# Designing a nanobody against a LuxR-type helix-turn-helix protein

The target is an HTH LuxR-type domain-containing protein from Actinomycetes, and the sequence used may represent just one domain.

Target sequence: MHQSPGAAARSSRPAQSSRPALSSRERQILRHLAEGCTYAGTARRIGISVHTVDGYLRRIRAKTGVHTQAELIRLALMLGL

The site combines an extended stretch near the target's N-terminus with a largely hydrophobic helical surface near its C-terminus. The binder is a nanobody (VHH).

Starting design: QVQLQESGGGLVQAGGSLRLSCAASGSLSGVIMMGWYRQAPGKQRELVAAINRDGMLLYANSVKGRFTISRDNAANTVYLQMNSLKPEDTAVYYCNVLRKESDDLWVQYWGQGTQVTVSS

Here is the predicted structure of the unmutated complex.
Amino acid sequence: MHQSPGAAARSSRPAQSSRPALSSRERQILRHLAEGCTYAGTARRIGISVHTVDGYLRRIRAKTGVHTQAELIRLALMLGL
Amino acid sequence: QVQLQESGGGLVQAGGSLRLSCAASGSLSGVIMMGWYRQAPGKQRELVAAINRDGMLLYANSVKGRFTISRDNAANTVYLQMNSLKPEDTAVYYCNVLRKESDDLWVQYWGQGTQVTVSS
Repeated sequence: MHQSPGAAARSSRPAQSSRPALSSRERQILRHLAEGCTYAGTARRIGISVHTVDGYLRRIRAKTGVHTQAELIRLALMLGL
Repeated sequence: QVQLQESGGGLVQAGGSLRLSCAASGSLSGVIMMGWYRQAPGKQRELVAAINRDGMLLYANSVKGRFTISRDNAANTVYLQMNSLKPEDTAVYYCNVLRKESDDLWVQYWGQGTQVTVSS
């Protein structure tokens, strides 16, 4: 029973789920964005293509649930990146 | 490991208020950030509000001014005060904890979710 309705209906020890969060490469990309790098600048510093940076950013948005670049930058600061 | 226990969801009329609670237990020393996500039927899970160790806050634009996240460090509990509720706030709300397990591994922990239903 994984996706269960509200905690009040399940006051006993509910099942927990966990998953790996951002990978080290995803964190590296967020750090460069928080430092003010463009996508192209980020790609140059890491040694990958801009298209690959875009792919990582799509994964980051899916994992973090944030939608705008401003939110991503704020999140990076909150994570200490 | 981190265990999360959520409470406070329910049915409320538009304009009303609810307060969600999430008590965290287990291995908490590596926790970086706690927060709330929500997921409406047929939609992707989205961040609602988060608070980090230093007290920095992030709110989704759709909830700014209406929702307030807070933390009681002594009780290892995070709260979401939801005021001026609208039908579009109807969703399952999930507590989330981000923990640094090691320099190379960060892990999210999820609660079971609590249903919030706002009737018009």

Numbering is sequential along each chain and follows no antibody scheme. Residues belong to the nanobody unless identified as the target's. All structures and binding outcomes here are computed, not measured.

## 1. A50V/I51V

In CDR2, A50 and I51 only graze target M78. Predicted affinity for this variant goes down. No reliable pose emerges, so contacts cannot explain the decline, and the starting sequence remains the working design.

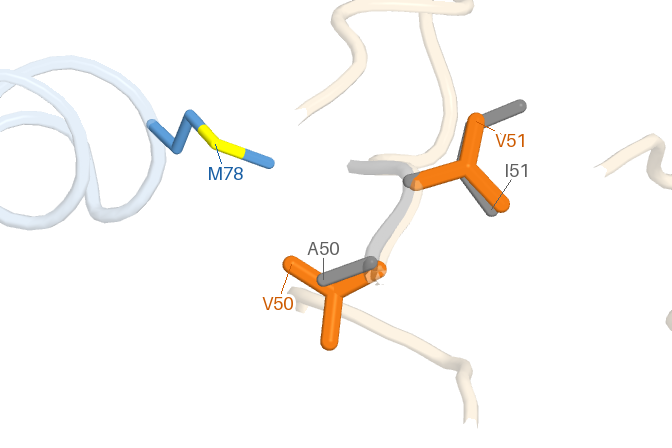
A50V/I51V overlaid on the earlier pose near target M78, with old side chains gray, new ones orange and target residues blue. These views use one predicted model apiece and draw its polar contacts as dashes; the text counts only contacts that most of the models share.

## 2. I32Y/N52F/W106D

I32 in CDR1 rests on target L79, while N52 in CDR2 contacts target M78 and hydrogen-bonds to its backbone. W106 in CDR3 pairs backbones with target A21 and lies against target R27, L79 and L81.

The modelled complex is far weaker than the working design's, and the variant is dropped. Its pose is uncertain. Replacing a large aromatic ring with a charge beside leucines is plausibly costly, though either other mutation could contribute.

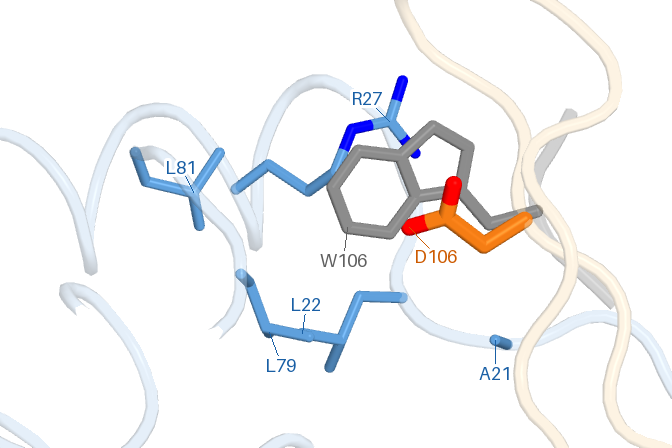
W106D overlaid on the earlier pose, with target A21, R27, L79 and L81.

## 3. L57T/L98I

L57 in CDR2 hydrogen-bonds through its backbone to target R74, and L98 in CDR3 brushes target A21 and L79.

The change helps predicted binding, and this variant becomes the working design. T57 keeps the bond, I98 stays peripheral, and Q108 gains contact with target R19. However, framework L47 loses its bond to target G65 and contact with target V66, while L58 leaves target R74. These contacts do not readily explain the gain.

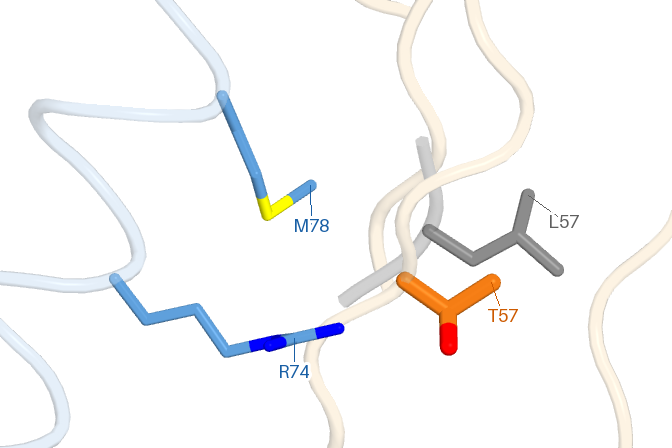
L57T beside target R74 and M78.

## 4. M33L/Q108S

M33 in CDR1 covers target L75, M78 and L79. Q108 in CDR3 lies against target R19, and their backbones share a hydrogen bond.

One would expect this variant to bind more tightly than the working design, so both mutations are carried forward. L33 retains target M78 and L79, while S108 keeps the backbone bond and sits against target A21. Leucine may fit the hydrophobic helix well, or little serine may ease strand pairing, but their effects are not separated.

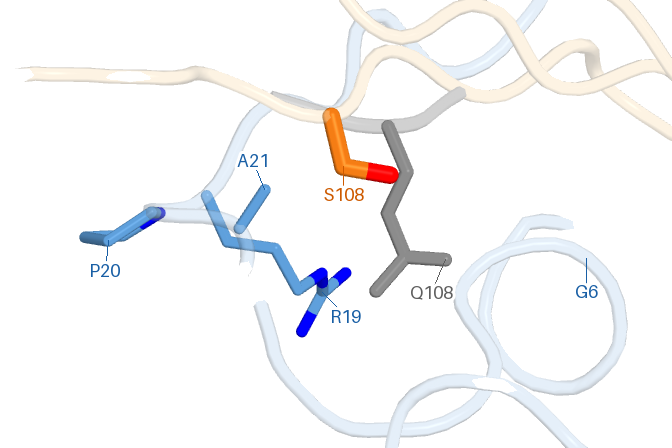
Q108S with target R19, P20 and A21.

## 5. T57W/I98F/W106D

T57 bonds through its backbone to target R74, and I98 skims target A21 and L79. W106 bonds to target A21 and contacts target R27, L79 and L81.

These mutations greatly weaken predicted binding and are discarded. No dependable pose is found. A second large loss involving W106D casts suspicion on removing the tryptophan, although the added aromatic bulk at 57 and 98 could also interfere.

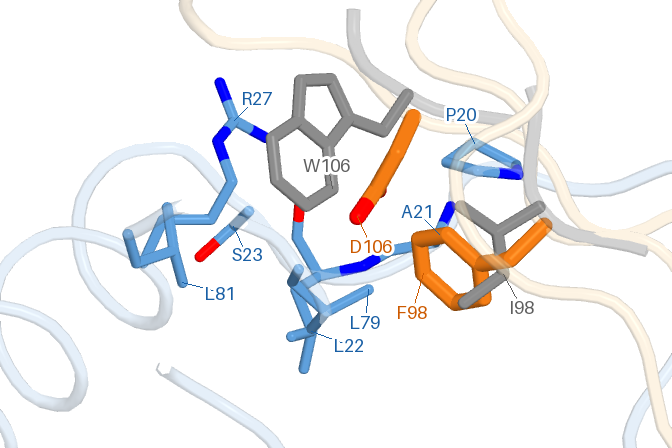
W106D/I98F overlaid on the earlier pose, with target A21, R27, L79 and L81.

## 6. Y59F/V107M/Y109L

Y59 in CDR2 just reaches target E71, while V107 and Y109 in CDR3 both contact target S18.

Predicted affinity shows little departure from the working design, which is retained. F59 and L109 keep the old contacts, M107 spans target S18, R19 and P20, and framework L4 gains a backbone hydrogen bond to target Q16. Extra contacts need not mean tighter predicted binding.

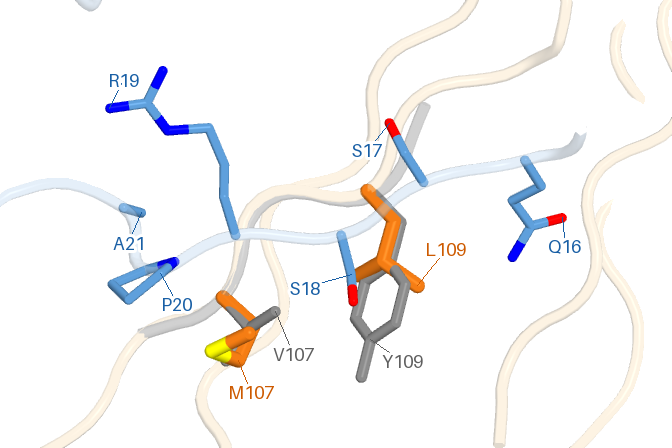
V107M/Y109L along target Q16 through A21.

## 7. L33A/V107I

L33 sits against target M78 and L79, and V107 against target S18.

Predicted affinity goes down, so neither mutation is kept. A33 scarcely reaches target L79, and I107 moves to target R19. Alanine probably leaves the hydrophobic patch poorly covered, despite gains elsewhere such as A50 meeting target M78, though I107 may share responsibility.

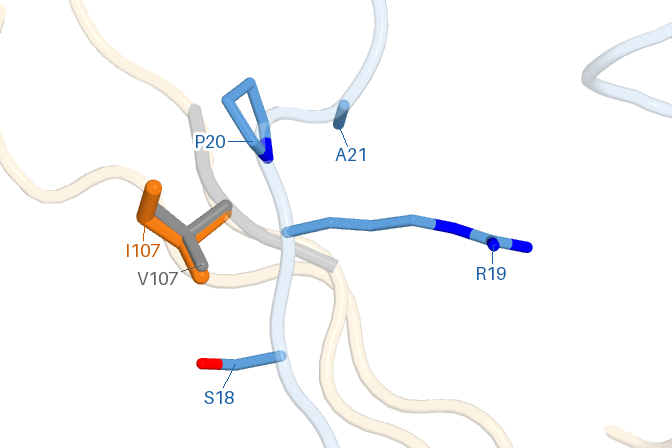
V107I beside target S18 through A21.

## 8. L33F/T57I/L58T

L33 contacts target M78 and L79, T57 bonds to target R74, and L58 in CDR2 leans on target M78.

The modelled complex holds together less tightly, and the working design stands. F33 trades target M78 for target L75, and I32 loses target L79. I57 keeps the backbone bond, while T58 touches target R74 and M78. The rigid ring may disturb CDR1 packing, but the CDR2 mutations could matter too.

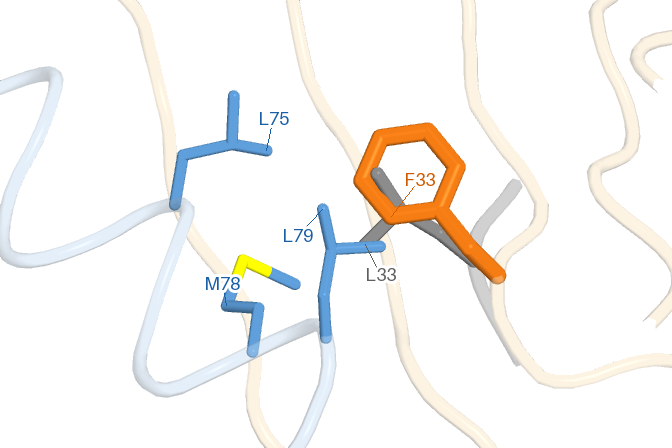
L33F with target L75, M78 and L79.

## 9. N52L/D104S

N52 touches target M78 and hydrogen-bonds to its backbone, whereas D104 in CDR3 only brushes target R27.

The change severely hurts predicted binding and is not kept. The pose cannot be placed with confidence. Leucine's side chain cannot hydrogen-bond, and neither could the earlier phenylalanine's, so losing the asparagine's bond is a reasonable inference, although neither variant isolates it.

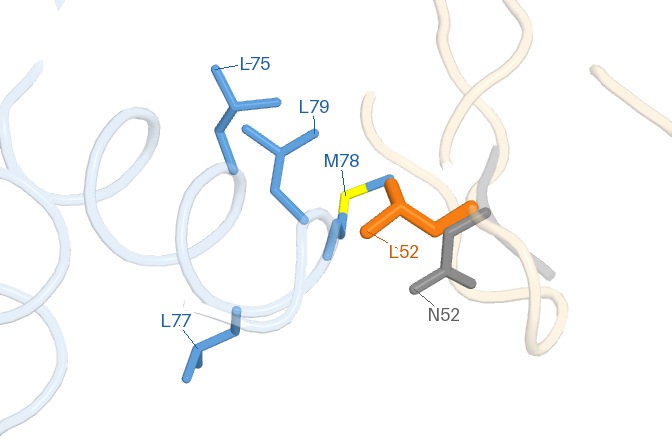
N52L overlaid on the earlier pose, with target L75, L77, M78 and L79.

## 10. T57L/S108Q

Both mutations restore starting residues. T57 bonds to target R74, while S108 pairs backbones with target R19 and touches target A21.

One would expect weaker binding from this variant, so the working design is unchanged. L57 preserves its bond, but Q108 loses the bond to target R19 while still touching target A21. Glutamine made that bond in the starting design, so it may simply support the pairing less reliably than serine.

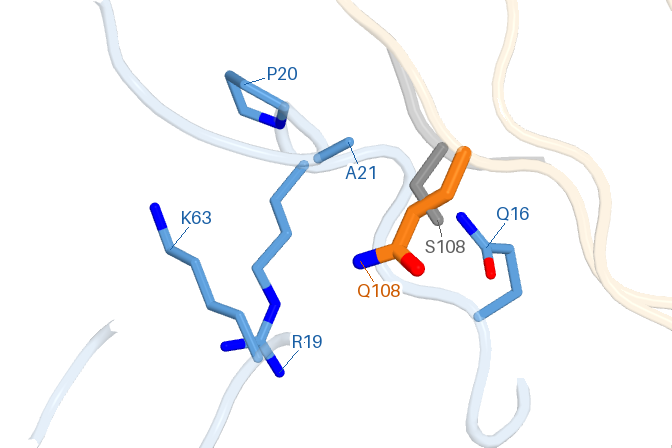
S108Q with target R19, P20, A21 and K63.

## 11. I32L/R53P/V107M

I32 rests on target L79 and V107 on target S18. R53 in CDR2 has no consistent target contact.

These mutations strengthen predicted binding, and all three join the working design. M107 again stretches across target S18, R19 and P20, L32 only grazes target M78 and L79, and P53 makes no lasting contact. Flexible methionine may suit the strand, but it brought no net gain in variant 6. Proline stiffening CDR2 is another possible contributor.

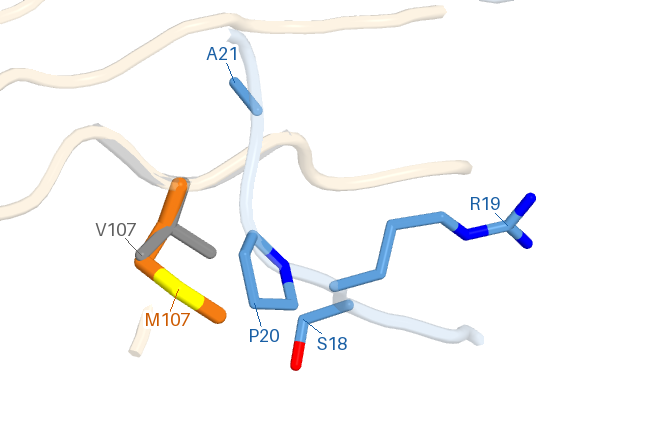
V107M alongside target S18 through A21.

## 12. L32Y/L33Y

L32 lightly touches target M78 and L79, and L33 packs against both.

Predicted affinity shows a steep decline, and the variant is set aside. Both tyrosines contact target L79, but Y33, like F33 before it, exchanges target M78 for target L75. Bulky rings with polar hydroxyls may fit this hydrophobic surface poorly.

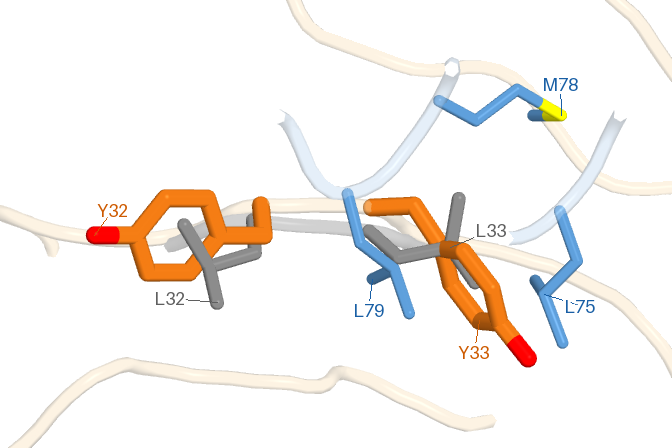
L32Y/L33Y with target L75, M78 and L79.

## 13. D103N/D104L

In CDR3, D103 makes a backbone hydrogen bond to target R27, which D104 barely reaches.

Predicted affinity stays about the same, and the working design is retained. N103 keeps the bond, and L104 skims target S24 and R27. The negative charges seem dispensable despite the nearby arginine, consistent with a bond made through the backbone.

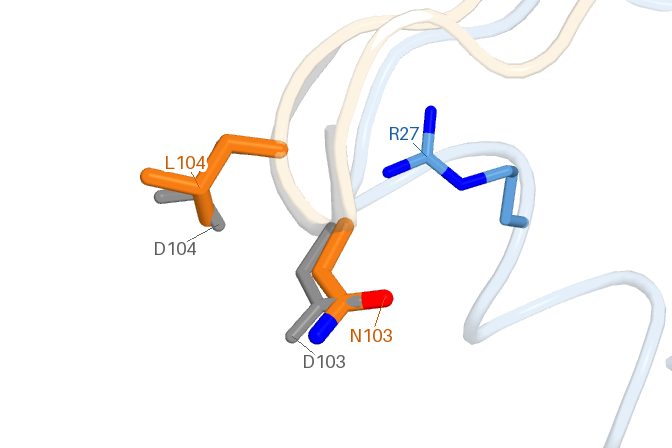
D103N/D104L beside target R27.

## 14. L33V/L105F/S108T

L33 contacts target M78 and L79, and L105 in CDR3 grazes target P20 and R27. S108 bonds to target R19 and touches target A21.

The complex is predicted to be less tight, so these mutations are dropped. V33 keeps both partners, F105 settles against target P20, and T108 keeps its bond but shifts its packing to target R19. The beta-branched valine and threonine may fit less comfortably, though the contacts give no clear cause.

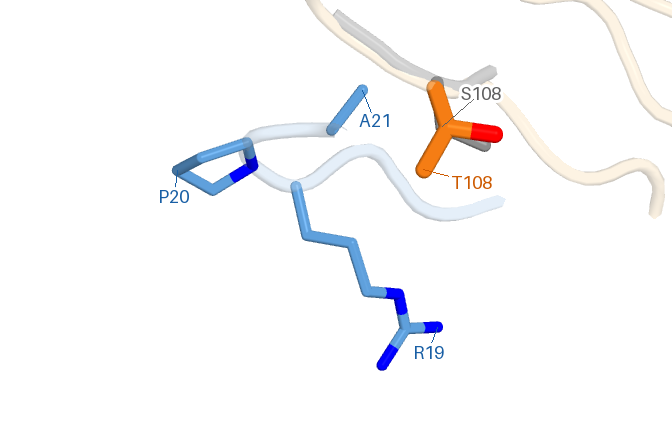
S108T with target R19, P20 and A21.

## 15. T57L/D103E

T57 and D103 make backbone hydrogen bonds to target R74 and R27, respectively.

The change is roughly neutral for predicted binding and is not adopted. Both bonds persist, and L47 regains its bond to target G65 and contact with target V66. Unless the mutations offset each other, leucine is tolerated at 57, making S108Q the likelier cause of variant 10's decline.

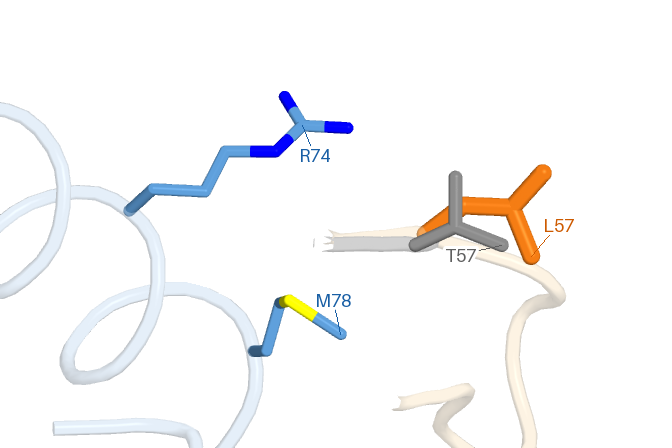
T57L near target R74 and M78.

## 16. W106Y/S108L

W106 pairs backbones with target A21 and lies against target R27, L79 and L81. S108 pairs with target R19 and touches target A21.

One would expect this variant to bind more weakly, and the working design stays. The pose shifts: Y106 now bonds to target L22 and loses target L79, while L108 bonds to target P20. M107 and Y109 both leave target S18. The strand pairing appears to slip by one residue, perhaps because of the smaller ring, the larger residue at 108, or both.

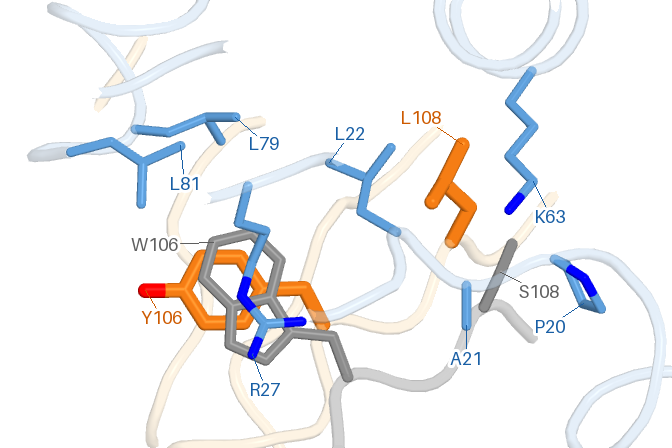
W106Y/S108L with target P20, A21, L22, R27, L79 and L81.

## The final design

The best design is variant 11, which carries I32L/M33L/R53P/L57T/L98I/V107M/Q108S. Its predicted binding is far better than the starting design's, and its interface is modelled with confidence.

Final sequence: QVQLQESGGGLVQAGGSLRLSCAASGSLSGVLLMGWYRQAPGKQRELVAAINPDGMTLYANSVKGRFTISRDNAANTVYLQMNSLKPEDTAVYYCNVIRKESDDLWMSYWGQGTQVTVSS

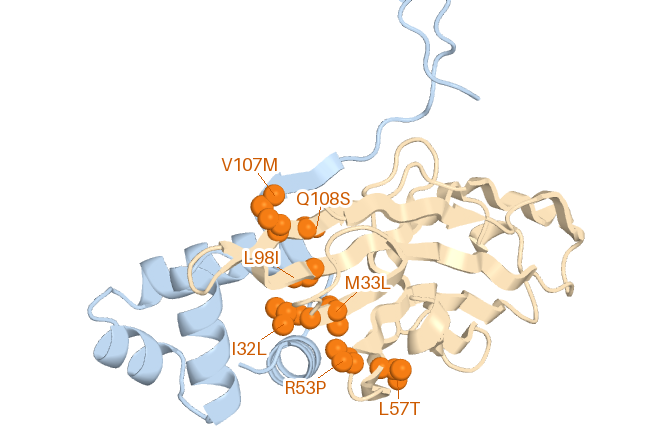
The whole final complex, with the target pale blue, the nanobody pale orange and side chains that differ from the start as orange spheres.

## What this target wants from a binder

Because mutations always came in groups, preferences at single positions are inferences.

Along the target's strand, the predictions favor backbone pairing of W106, S108 and W110 with target A21, R19 and S17, respectively. They favor a large tryptophan at 106, which also reaches target R27, L79 and L81, and a small serine at 108. Methionine at 107 adds coverage of uncertain independent value.

Around target M78 and L79, they favor a medium-sized leucine at 33 and a hydrogen-bonding asparagine at 52, with hydrophobic M56 and L58 alongside. Framework Y37, never varied, bonds to the backbone of target T64. Positions 57 and 103 bond through their own backbones and appear more tolerant of substitution.

The predictions disfavor aromatic or undersized residues at 33, hydrophobic replacements at 52, aspartate or tyrosine at 106, and side chains larger than serine at 108.